# Side-chain replacements in a minibinder against a Bacteroidota ABM domain-containing protein

An isoleucine on one of the target's strands meets the binder in two ways: its backbone hydrogen-bonds to the binder's N-terminal loop, while its side chain lies against a binder helix. The target is an ABM domain-containing protein from Bacteroidota, and the binder is a 67-residue minibinder.

Target sequence: MSIYLTVVVKAKPEHQQEIKTLLYSLPELSKKEEACIEYDVHQSIDDENTFILNEKWESVDGLDLHNDQSYSKEFFASFDKLQEQPIIYRSK

Starting design: QEVSDMRGAEAAFNMFEAFKRGEGKSAEEYAAIIRRLRRESDERMDRIFAEAYLDLLLREAARKAAQ

All structures and binding outcomes described here are computed predictions rather than measurements.

## F49L

Binder F49, in helix 3, rests against a hydrophobic patch formed by target F76, F79, P86 and I88. With leucine here, the mutant is predicted to bind far more weakly than the starting design. It has no reliable modelled pose, possibly because the smaller side chain cannot fill the patch.

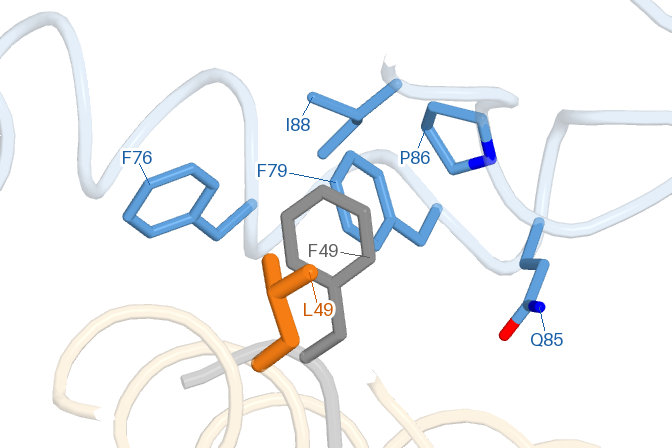
F49L, with the old side chain in gray, the new one in orange, and target F76, F79, Q85, P86 and I88 in blue. Throughout, dashed lines are the polar contacts of just the one model drawn; the discussion ignores those that don't recur across predictions.

## F49W

Tryptophan offers the same patch a larger ring system. Predicted binding is weaker, so F49 stays. W49 keeps the phenylalanine's partners and also reaches target Q85, which suggests that shape matters more here than added contact.

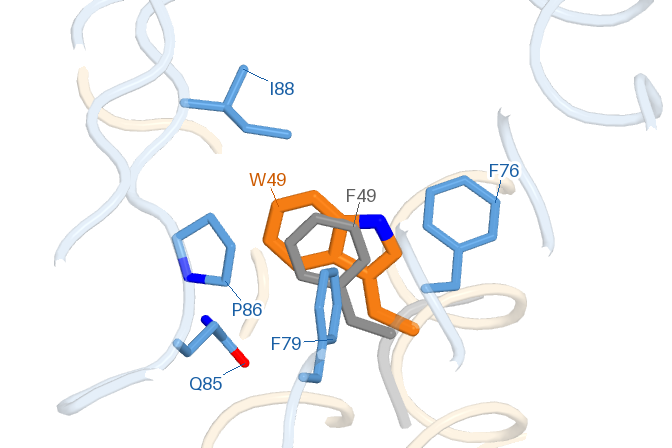
F49W beside target F76, F79, Q85, P86 and I88.

## S4V

In the binder's N-terminal loop, S4 pairs its backbone with target I88 and hydrogen-bonds to R90. The valine mutant is predicted to bind more tightly and becomes the best design so far. V4 preserves the pairing and trades the R90 hydrogen bond for packing against I88 and R90. Its β-branched side chain probably favors an extended backbone while covering nonpolar surface.

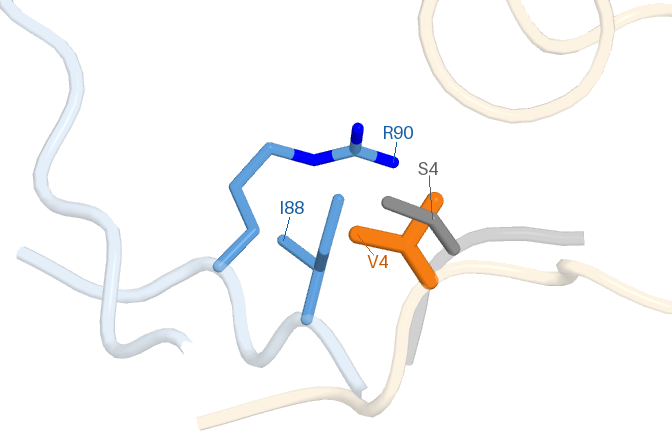
S4V with target I88 and R90.

## E2W

Binder E2, in the same loop, forms a backbone hydrogen bond with target R90. Tryptophan weakens predicted binding relative to the S4V design. W2 lies against R90 without that bond, and the binder adopts a different pose, so the bulky ring may be incompatible with the original pairing.

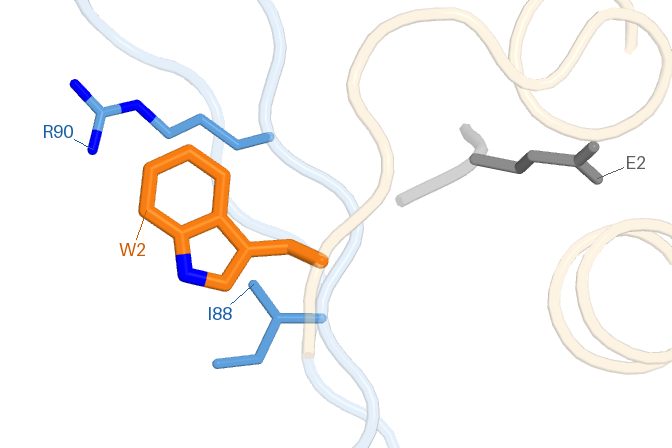
E2W near target I88 and R90, with the old binder superimposed on the new pose.

## M6I

Isoleucine replaces binder M6, a loop residue touching target I88. Predicted binding is essentially unchanged, and methionine is retained. I6 contacts target I87 instead, while binder F49 loses touch with target F76. One nonpolar contact along the strand may be about as useful as another.

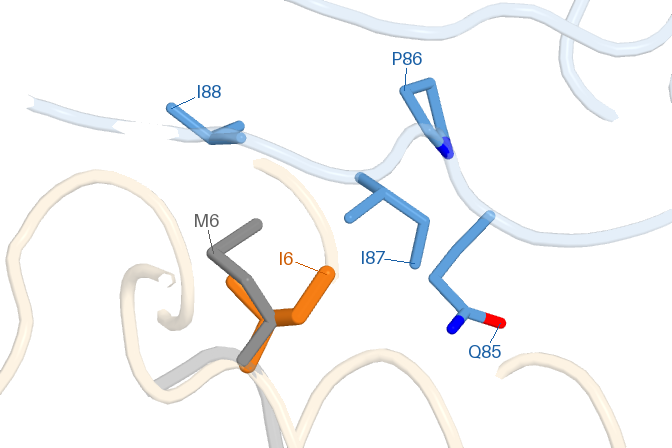
M6I alongside target Q85, P86, I87 and I88.

## E10N

Binder E10, in helix 1, leans on target Q85. The asparagine mutant is predicted to bind about as tightly as the best design so far and is not carried forward. N10 engages Q85 through a backbone hydrogen bond, suggesting that a negative charge is dispensable here.

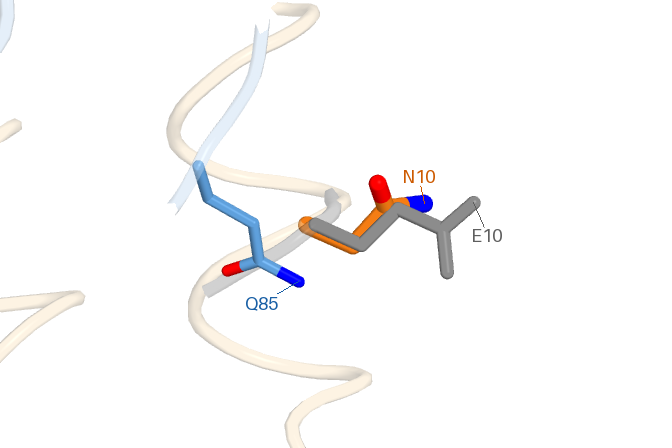
E10N next to target Q85.

## E17M

Further along helix 1, binder E17 forms a salt bridge with target K12. Replacement with methionine makes predicted binding much weaker, and the binder can no longer be placed with confidence. Methionine has similar reach but no charge, so the ion pair probably helps position this helix.

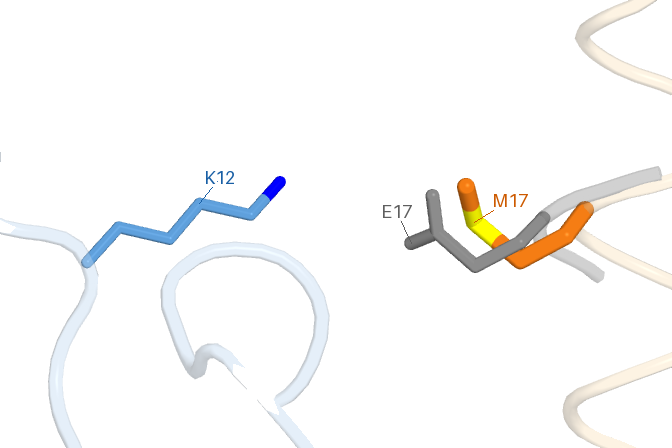
E17M with target K12.

## V3K

Binder V3 sits in the N-terminal loop against target Y89. With lysine, the design is predicted to bind more tightly, making V3K/S4V the best design so far. K3 touches both I87 and Y89 of the target. Its long aliphatic stem plausibly spans these side chains while leaving the charged tip in water.

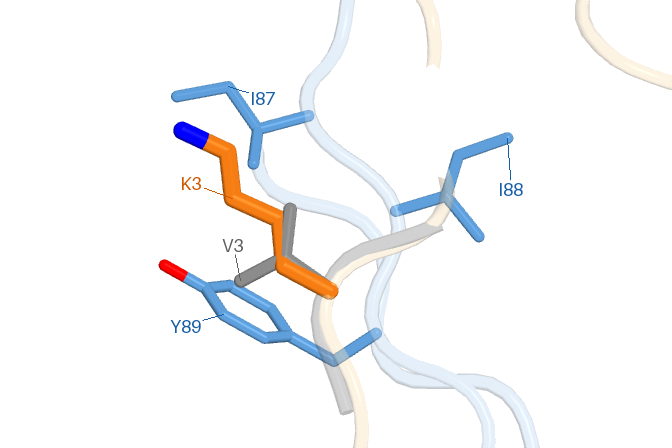
V3K beside target I87, I88 and Y89.

## E43H

Histidine replaces binder E43, a loop residue salt-bridged to target R90. There is little change in predicted binding, and E43 stays. H43 finds no lasting partner, and binder V4 loses its packing with R90, while binder A9 gains contact with target Q85. This salt bridge may contribute little, or the new contact may compensate.

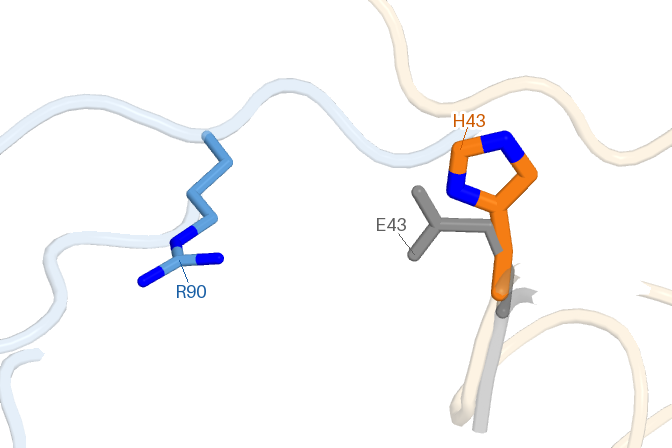
E43H near target R90.

## E10D

Aspartate shortens binder E10, which lies against target Q85, while keeping its charge. This mutant is predicted to bind more weakly. D10 both touches and hydrogen-bonds to Q85, so the contacts do not explain the loss. Since the similarly sized asparagine is tolerated, a charge held closer to the helix may be responsible.

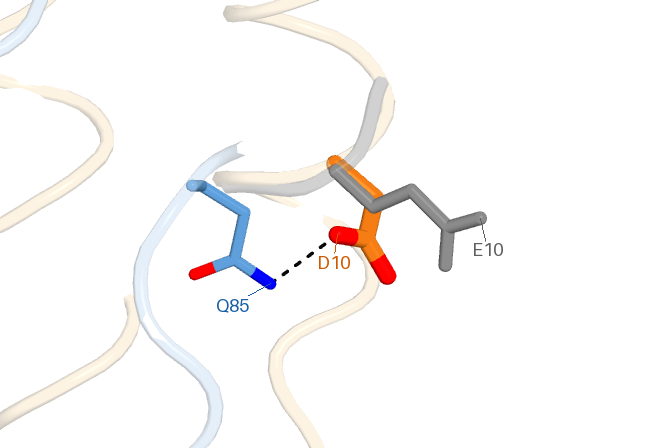
E10D next to target Q85.

## F49W in the V3K/S4V design

Tryptophan again replaces binder F49, which still contacts target F76, F79, P86 and I88. Predicted binding is far weaker than for the best design so far. W49 has the same partners, leaving no lost contact to blame. Together with the leucine result, this suggests a site closely matched to phenylalanine.

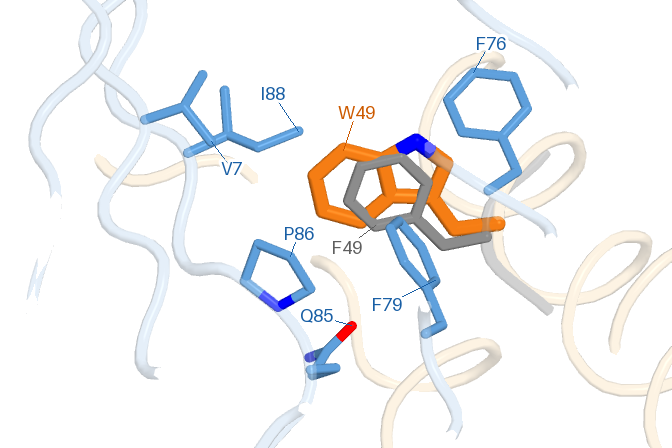
F49W among target V7, F76, F79, Q85, P86 and I88.

## K20Y

Binder K20, in helix 1, holds its positive charge near that of target K12. The tyrosine mutant is predicted to bind more weakly. Y20 removes the apparent repulsion but makes no persistent target contact. The lysine may offer an offsetting attraction to nearby target D80.

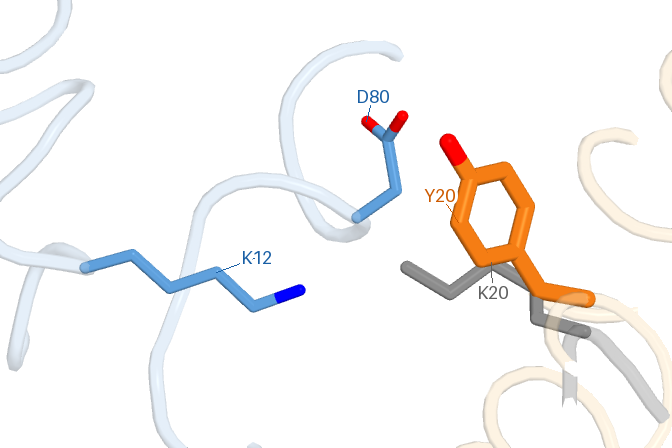
K20Y with target K12 and D80.

## V4P

Binder V4 pairs with the backbone of target I88 and rests against I88 and R90. Proline weakens predicted binding, so valine is kept. P4 still touches both residues, but it lacks an amide hydrogen and the backbone bond disappears. That loss likely loosens the loop, as binder K3 and M6 also lose their contacts with target I87 and I88, respectively.

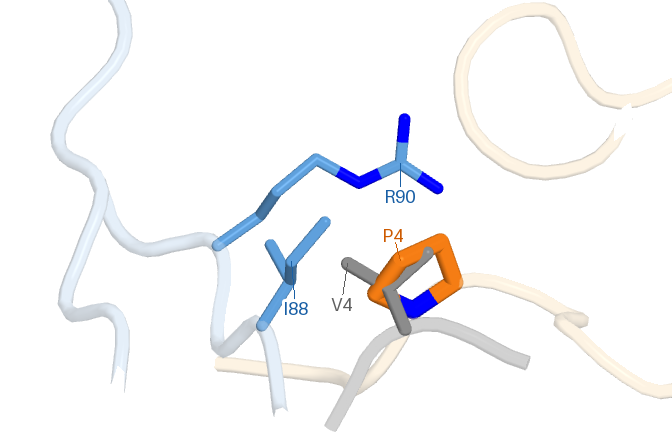
V4P beside target I88 and R90.

## L56M

In helix 3, binder L56 lies against target F79 and D80. Weaker binding is predicted with methionine. M56 keeps only the D80 contact, and among other shifts, binder A52 also loses F79. Branched leucine may cover this aromatic surface better than a flexible, linear chain.

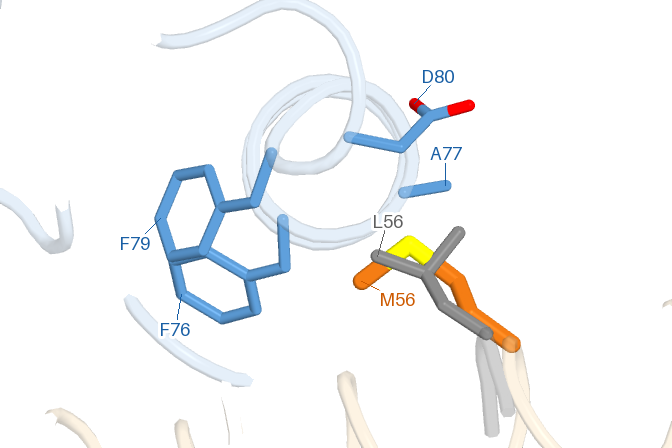
L56M near target F76, A77, F79 and D80.

## F16L

Binder F16, in helix 1, contacts target D80. The leucine mutant is predicted to bind more tightly, and the replacement is carried forward. L16 still touches D80, while binder F13 gains target L82 and Q85, and binder A9 also reaches Q85. The smaller side chain may let helix 1 settle closer, although helix 3 gives up some contacts.

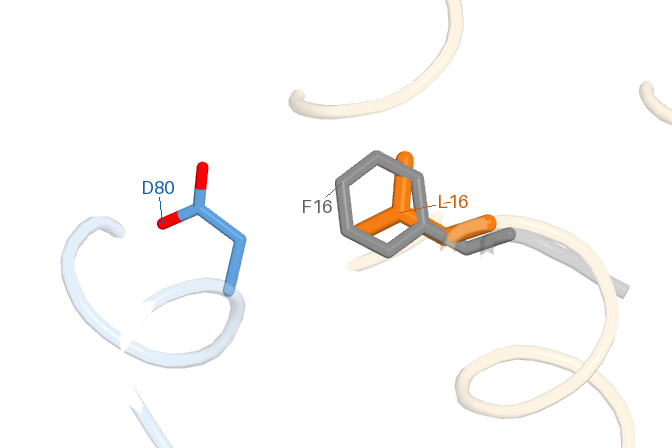
F16L with target D80.

## E2L

Leucine replaces binder E2, whose backbone bonds to that of target R90. The mutant is predicted to bind about as tightly as the best design so far, and E2 remains. L2 keeps the bond and adds contact with target Y89 and S91, while binder Q1 loses Y89. Taken with E2W, this suggests that backbone pairing matters more here than side-chain packing.

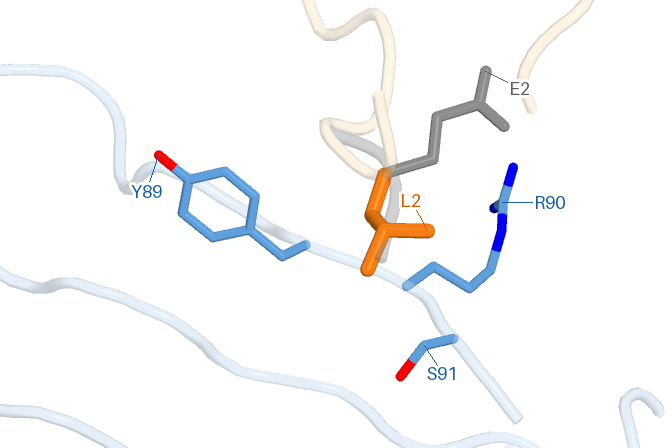
E2L alongside target Y89, R90 and S91.

## V3K/S4V/F16L

The best design overall carries V3K/S4V/F16L. It is predicted to bind far more tightly than the starting design, and its interface is modelled with confidence.

Final design: QEKVDMRGAEAAFNMLEAFKRGEGKSAEEYAAIIRRLRRESDERMDRIFAEAYLDLLLREAARKAAQ

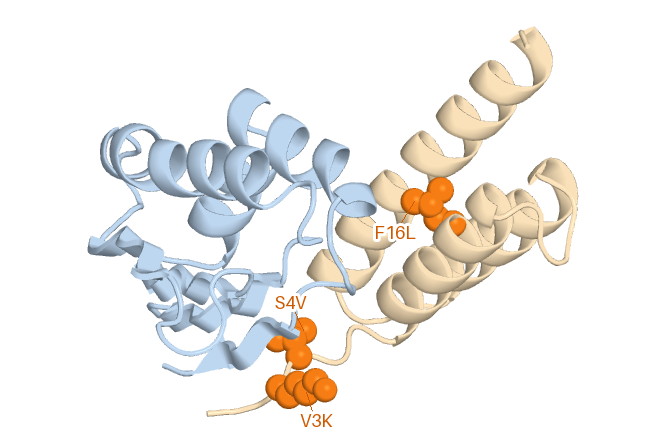
The whole final complex, with the target in pale blue, the binder in pale orange, and side chains that differ from the start as orange spheres.

Along target I87 to R90, the predictions favor a binder loop that pairs through the backbone at positions 2 and 4, with a long side chain such as lysine at 3 and valine at 4. Against the hydrophobic patch around target F76 and F79, they favor phenylalanine at binder position 49 and leucine at 56. In helix 1, they favor leucine over phenylalanine at 16, glutamate at 17 to meet target K12, and lysine at 20.

The binder tolerates E2L, M6I, E10N and E43H without predicted gain. The predictions argue against tryptophan at 2 or proline at 4, both of which lose backbone pairing, and against aspartate at 10, tyrosine at 20 and methionine at 56. The largest predicted losses come from resizing binder F49 or removing the salt bridge made by binder E17.